# Fitting a nanobody to a helical patch on a nucleotidyltransferase

A glutamine near the end of a helix stands out at this binding site: its amide can both donate and accept hydrogen bonds, and its carbon stem offers a surface for packing. It belongs to our target, a predicted nucleotidyltransferase from Sulfobacillus thermosulfidooxidans. Every structure here is generated by a model, and every effect on binding is predicted from those structures rather than measured.

Target sequence: MLHPVIVQHLDALRALCEQEQISQCVIFGSATRTDFRAGISDVDIIVTFEPDQVVTAFRLSRLAQTISQIVGHSVDLHTWSEIHPKIQSIIKRNGVTIFERRAG

Starting nanobody (VHH): QVQLVESGGALVQPGGSLRLSCAASGFTLIDSTLRWYRQAPGKEREWVAGMVLYLNIISYEDSVKGRFTISRDDARNTVYLQMNSLKPEDTAVYYCNVIGDGQYWGQGTQVTVSS

The two are predicted to dock like this:
């Protein structure tokens, strides 16, 4: 269940994912729970890029800023490889996938 | 001396049209994200539409989709909200909000849709 403050921006976030060559975007943490505090809480996001994309810390930082500007909250942006396997399993069960490119 | 100034609010009849302007001074909008909000009396402020200018990404709240259109004039450092097929439910003070190097709000412009 995704907080309404985030839901109202899904069209823009999905358009951003298309333009940034993102293949999957997952929101997790408090934004998917009832303890999310609008205007205060950070938004935790995992992105996966298309395989041919170069992913740098700079690119991730700029992407996080753009998402933050869209949703009006600070954004913590991650990739799956940064996440401990046990935590990955929790996110796969409880996270909300807002964008996923169809397999061809 | 950063300023955002909304203008163009008026009293119009249902079915009418208005164009709101949000003009920025003291900084350039091109690198920013601009959002339109509105607030009716006794209600919480609600998001209406937004534009990520440096990516040209535009989105609209469901109830205004198809009736409202965001456009831009970069030479005038201004973003517009064209509002067509106006309904009494659109009556509100409309605010522009810009996020870039900082966050800024305009003073608001009143739109009243009434017969």
């Amino acid at each position: 269940m995704l907080h309404p403050v985030i839901v109202q921006h899904l069209d823009a976030l999905r358009a951003l994912c298309e333009q940034e060559q993102i293949s999957q975007c997952v929101i997790f943490g408090s934004a998917t729970r009832t303890d999310f505090r609008a205007g205060i809480s950070d938004v935790d996001i995992i992105v996966t890029f298309e395989p041919d994309q170069v992913v740098t810390a700079f690119r991730l930082s700029r992407l996080a800023q753009t998402i933050s500007q869209i949703v009006g909250h600070s954004v913590d942006l991650h990739t799956w490889s940064e996440i401990h396997p046990k935590i990955q399993s929790i996110i796969k069960r409880n996270g909300v996938t807002i964008f996923e490119r169809r397999a061809g | 001396q950063v300023q955002l100034v909304e203008s163009g609010g008026a009293l119009v009849q249902p079915g009418g049209s208005l164009r709101l302007s949000c003009a920025a001074s003291g900084f350039t909008l091109i690198d920013s994200t601009l959002r339109w909000y509105r607030q009716a009396p006794g209600k919480e402020r609600e998001w209406v539409a937004g534009m990520v200018l440096y990516l040209n990404i535009i989105s609209y709240e469901d109830s205004v989709k198809g009736r409202f259109t965001i456009s831009r004039d970069d030479a005038r450092n201004t973003v517009y909200l064209q509002m067509n097929s106006l309904k009494p439910e659109d009556t509100a003070v409309y605010y522009c909000n810009v996020i870039g190097d900082g966050q800024y709000w305009g003073q608001g412009t009143q739109v009243t849709v009434s017969s």

Numbering runs sequentially along each chain and follows no antibody scheme. The glutamine is target Gln69, initially met by binder Thr33, Tyr54 and Ile99, from the three binding loops (CDRs). Binder Val52 rests against target Ile70, while binder Leu55, Ile57 and Ser59 face a second helical stretch, around target Ala12 to Gln19. In the nanobody framework, Trp47 lies against target Gln8 and His9, and Lys65 forms a salt bridge with target Asp11.

Each mutant is built from, and compared with, the best design so far, called the current lead. Mutations are always in the binder.

## 1. S59Y

Binder Ser59, in CDR2, sits against target Ala12, and S59Y replaces it with a large aromatic residue. Against the target, this form is predicted to perform worse than the starting design, which remains the current lead.

The model cannot place the mutant reliably, so there are no new contacts to read. A serine already touching a helix may simply leave too little room for a ring.

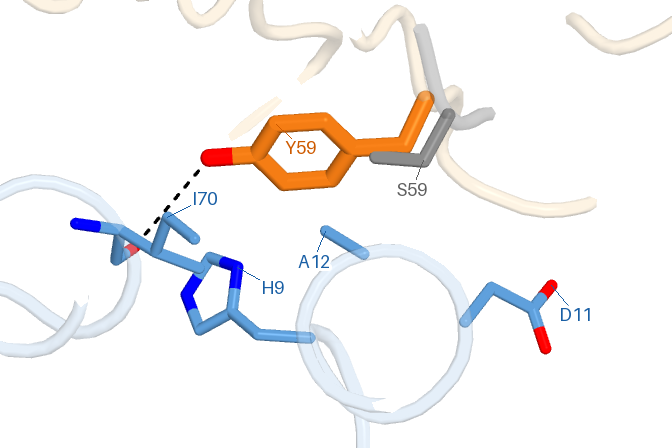
S59Y near target His9, Asp11, Ala12 and Ile70, with the old side chain gray, the new one orange and target residues blue. Each close-up shows one of several predicted models, with close polar atoms joined by dashes; the text follows the consensus of the predictions, so the two can differ.

## 2. Y54F

Binder Tyr54, in CDR2, leans on target Thr66 and hydrogen bonds to Thr66 and Gln69. Y54F removes only its hydroxyl. The modelled interface is plausibly more stable, and this mutant becomes the current lead.

Phe54 keeps the packing and gives up the hydrogen bonds. A hydroxyl must shed water to enter an interface, and these bonds may not have repaid that cost.

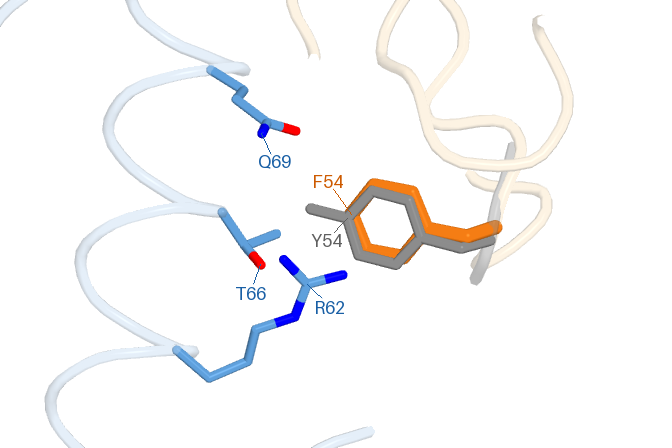
Y54F beside target Arg62, Thr66 and Gln69.

## 3. I99F

In CDR3, binder Ile99 touches target Gln69. We try I99F, exchanging a branched side chain for a flat ring, and binding drops, per the model. The current lead keeps its isoleucine.

No dependable pose emerges, so contacts cannot explain the loss in this design.

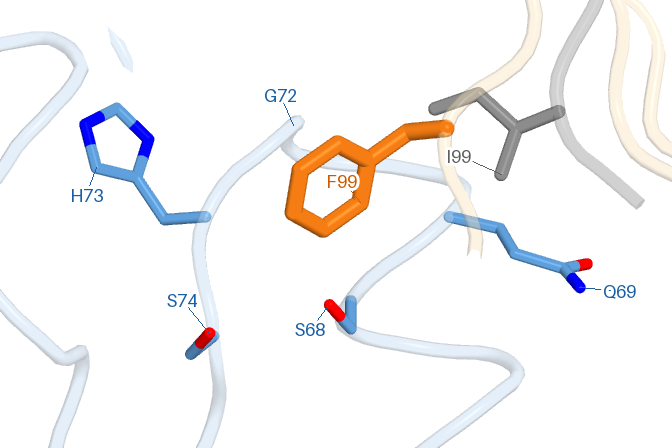
I99F with target Ser68, Gln69, Gly72, His73 and Ser74.

## 4. S32Y and L55Y

This mutant introduces tyrosine at two positions. Binder Ser32, in CDR1, has no consistent target contact, while Leu55, in CDR2, makes a backbone hydrogen bond to target Gln19. Together, S32Y and L55Y appear beneficial to predicted binding, and both are carried forward.

Tyr55 keeps the backbone bond, lies against target Leu16, Gln19, Glu20 and Thr66, and hydrogen bonds to Glu20. Its ring thus spans both helices, with a hydroxyl well suited to a carboxylate partner. Binder Phe54 loses its contact with Thr66, and Tyr32 finds no steady partner. The contacts point toward Tyr55, but this mutant cannot separate the two mutations.

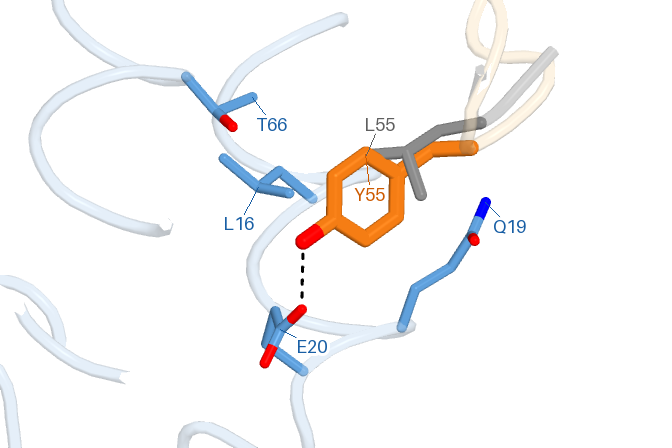
L55Y among target Leu16, Gln19, Glu20 and Thr66.

## 5. Y55T

Y55T puts a short, branched alcohol in place of the ring that covers target Leu16, Gln19, Glu20 and Thr66. The prediction flags it as probably far looser than the current lead, so Tyr55 stays.

Thr55 retains only the backbone bond to Gln19. Binder Phe54 returns to target Thr66 without making up the loss. Threonine has a hydroxyl too, but apparently lacks the reach to meet Glu20 or bridge the helices.

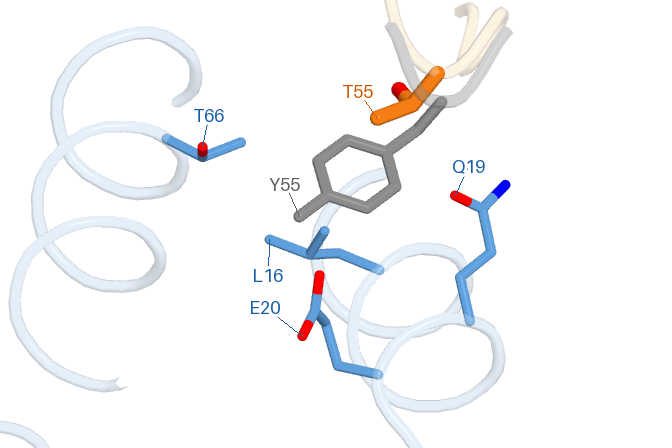
Y55T with target Leu16, Gln19, Glu20 and Thr66.

## 6. R35K

Binder Arg35, in CDR1, hydrogen bonds to the backbone of target Gln69 in the current lead. R35K keeps the positive charge on a smaller group. For this mutant, computed binding probably improves, and it becomes the current lead.

Lys35 bonds to the backbone of target Gln69 and Ile70 and also rests against Ile70. Carbonyls at the end of a helix lack their usual helical partners, and a compact ammonium group may fit among them better than arginine's broad guanidinium.

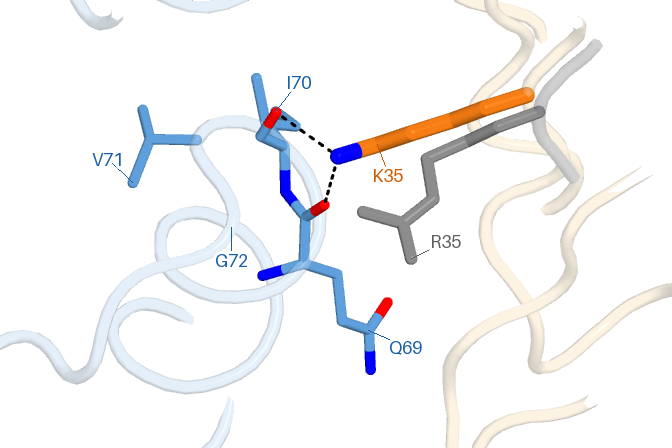
R35K next to target Gln69, Ile70, Val71 and Gly72.

## 7. K35M

K35M replaces the lysine bonded to the backbone of target Gln69 and Ile70 with an uncharged chain of similar length. This form is expected to perform worse against the target than the current lead, and it is set aside.

Met35 still touches Ile70 but cannot donate hydrogen bonds, while binder Phe54 picks up target Arg62. The comparison suggests that lysine's charged tip supplies something packing alone does not.

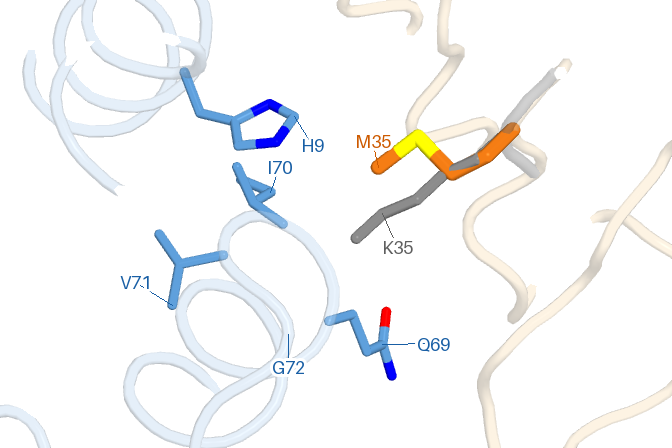
K35M with target His9, Gln69, Ile70, Val71 and Gly72.

## 8. Y55V

Binder Tyr55 bridges the helices and hydrogen bonds to target Glu20; Y55V substitutes a small hydrophobic residue. The predicted interface is plausibly much less stable, and the current lead is unchanged.

Like threonine, Val55 keeps just the backbone bond to target Gln19, and binder Phe54 regains target Thr66. Similarly shaped polar and nonpolar residues fare alike, which suggests that lost reach is the main problem.

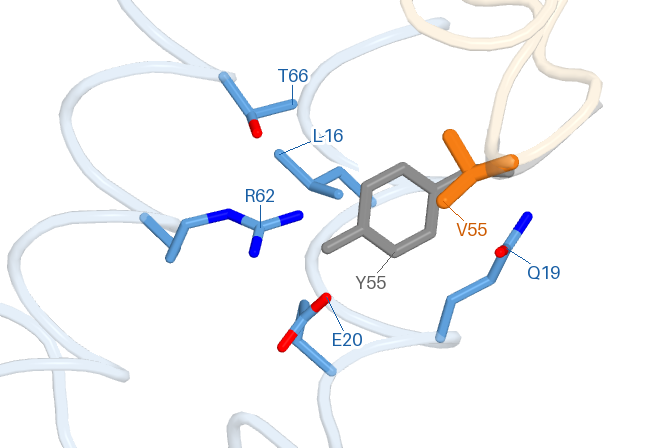
Y55V near target Leu16, Gln19, Glu20, Arg62 and Thr66.

## 9. I99F

Binder Ile99 still rests on target Gln69, and I99F is now made in a design that has acquired S32Y, L55Y and R35K. Binding rises, per the model, and the mutation joins the current lead.

Phe99 spreads over target Ser68, Gln69, Gly72 and His73, where the helix gives way to a loop. Binder Asp31 and Thr33 gain backbone hydrogen bonds to Gln69, replacing Thr33's earlier bond, and binder Gln103 bonds to the backbone of Gly72.

The same mutation was unfavorable in mutant 3. The intervening changes may seat the nanobody so that the ring fits, although none can be singled out. A substitution's effect depends on the sequence around it.

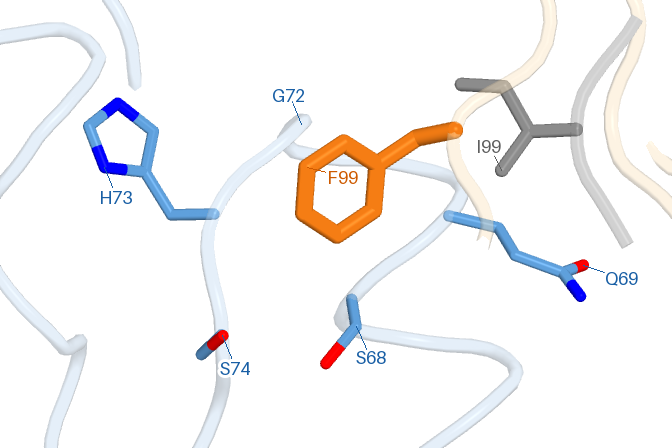
I99F beside target Ser68, Gln69, Gly72, His73 and Ser74.

## 10. Y32R and I57L

Binder Tyr32 now touches target Gln69, while Ile57, in CDR2, nestles among target Ala12, Ala15, Leu16 and Gln19. Y32R adds a charge, and I57L moves a side-chain branch. The pair appears strongly detrimental to predicted binding, and neither is kept.

Arg32 only grazes Gln69, Leu57 loses Ala12, and binder Phe54 gains target Arg62. Isoleucine's shape may suit the shallow alanine surface better, but either mutation could account for the loss.

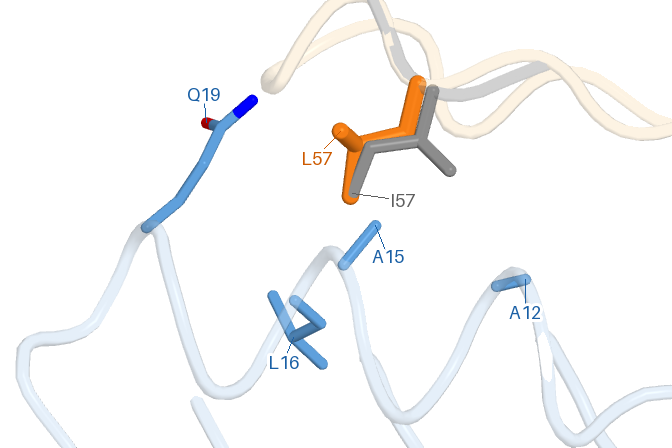
I57L against target Ala12, Ala15, Leu16 and Gln19.

## 11. Y32F

Y32F removes the hydroxyl from the CDR1 ring lying against target Gln69. The prediction marks it as probably indistinguishable from the current lead, which retains tyrosine.

Phe32 makes the same contact, so the hydroxyl seems to contribute little.

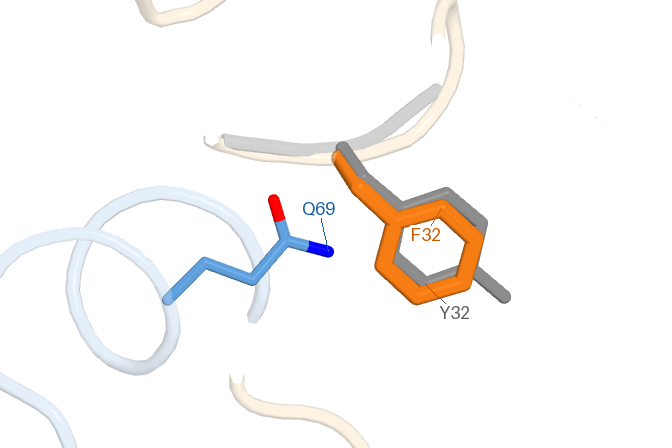
Y32F beside target Gln69.

## 12. T33L and Q103N

Binder Thr33 packs against target Gln69 and makes a backbone hydrogen bond to it; Gln103, in CDR3, bonds to the backbone of target Gly72. T33L adds hydrophobic bulk, and Q103N shortens the amide's reach. For this mutant, modelled binding probably deteriorates sharply, and both mutations are dropped.

The model settles on no trustworthy arrangement. Crowding at binder position 33 and a lost bond at 103 are both possible, but cannot be told apart.

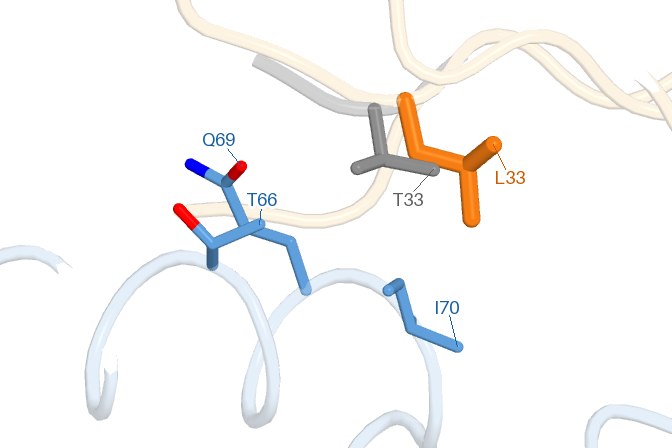
T33L near target Thr66, Gln69 and Ile70.

## 13. I57S

I57S puts a small polar residue where isoleucine covers target Ala12, Ala15, Leu16 and Gln19. This form is predicted to perform far worse than the current lead, so Ile57 stays.

Its pose is uncertain, but this time position 57 changes alone. Serine probably cannot cover this largely nonpolar stretch of helix.

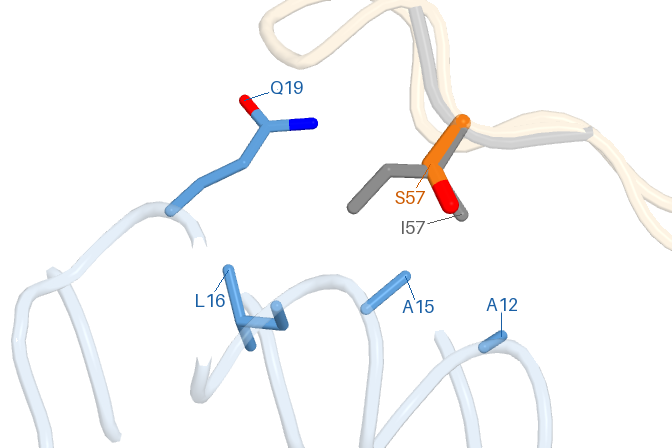
The I57S mutant laid onto the earlier design's pose, with target Ala12, Ala15, Leu16 and Gln19.

## 14. Y55D

Y55D introduces a carboxylate in place of the ring that lies on target Leu16 and its neighbors and bonds to Glu20. The computed interface is plausibly far less stable, and Tyr55 is retained.

No reliable pose is available. Aspartate presumably shares the short reach of threonine and valine, and its charge may also repel Glu20.

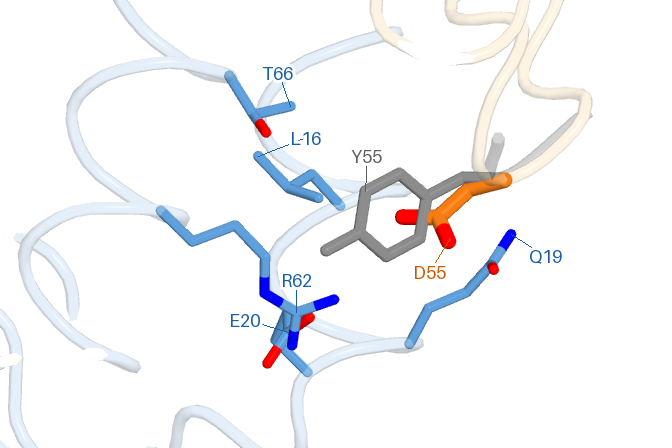
The Y55D mutant laid onto the earlier design's pose, with target Leu16, Gln19, Glu20, Arg62 and Thr66.

## 15. Y32L

We try Y32L, trading the ring that touches target Gln69 for an aliphatic side chain. Binding holds steady, per the model, and the current lead stays as it is.

Leu32 scarcely reaches Gln69. Binder Asp31 loses its backbone bond to that residue, while binder Thr33 gains a hydrogen bond to it. These changes may offset each other, and a ring seems optional here.

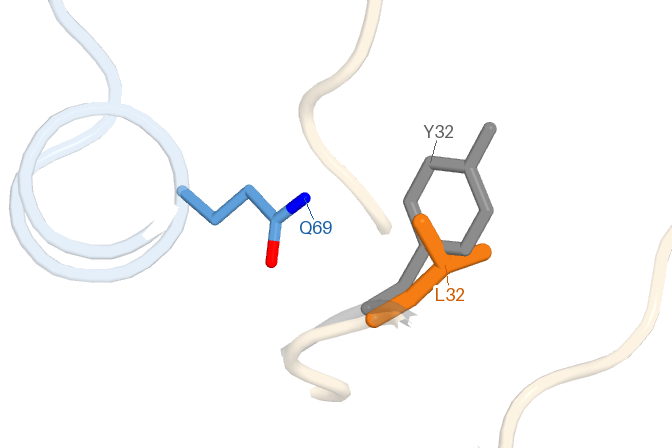
Y32L next to target Gln69.

## 16. K35A

K35A cuts the lysine that bonds to the backbone of target Gln69 and Ile70 down to a methyl group. It appears highly detrimental to predicted binding and is not kept.

The nanobody shifts, bringing binder Ala35, Tyr37 and Trp47 into contact with Gln69. Binder Asp31 and Thr33 lose their backbone bonds to it, and Trp47 leaves target Gln8. Lys35 therefore seems to help position the whole binder, and the new contacts do not compensate.

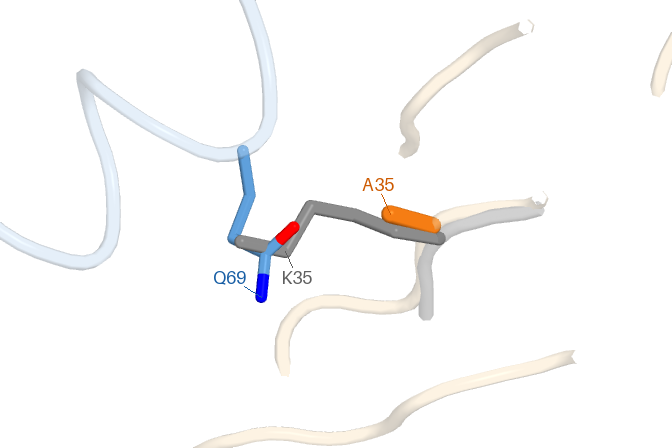
K35A near target Gln69, with the old binder laid onto the new pose.

## 17. T33Y

T33Y places a large ring where binder Thr33 meets target Gln69 through packing and a backbone bond. The prediction flags it as probably much looser than the current lead, so threonine remains.

Tyr33 keeps those contacts, adds packing against target His9 and Ile70, and hydrogen bonds to His9; binder Phe54 also reaches target Arg62. However, binder Lys35 loses its bonds to the target backbone, and Lys65 its salt bridge to target Asp11. The ring likely gains local contacts by displacing more valuable ones.

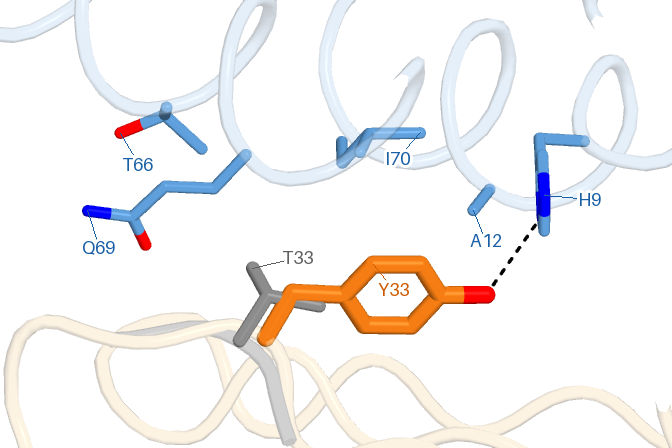
T33Y among target His9, Ala12, Thr66, Gln69 and Ile70.

## What this target wants from a binder

The best design is mutant 9, carrying S32Y, R35K, Y54F, L55Y and I99F. It is predicted to bind far better than the start, with a confidently modelled interface.

Final sequence: QVQLVESGGALVQPGGSLRLSCAASGFTLIDYTLKWYRQAPGKEREWVAGMVLFYNIISYEDSVKGRFTISRDDARNTVYLQMNSLKPEDTAVYYCNVFGDGQYWGQGTQVTVSS

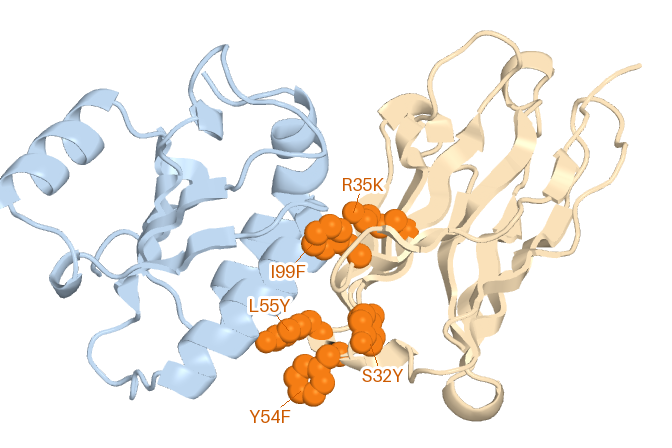
The final complex, with the target pale blue, the binder pale orange and side chains that differ from the start as orange spheres.

The predictions favor a binder that surrounds target Gln69 and engages the backbone where its helix ends. That means lysine at binder position 35, a compact threonine at 33 and, alongside the other retained mutations, phenylalanine at 99. Toward the other helix, they favor tyrosine at 55, reaching target Glu20, and isoleucine at 57 over the alanine patch. Phenylalanine is preferred to tyrosine at 54, while 32 accepts tyrosine, phenylalanine or leucine. Binder Trp47, Lys65 and Gln103 add contacts whose individual worth is untested.

The predictions disfavor short side chains at 55, serine at 57, loss of the charged tip at 35, and bulky tyrosine at 33 or 59.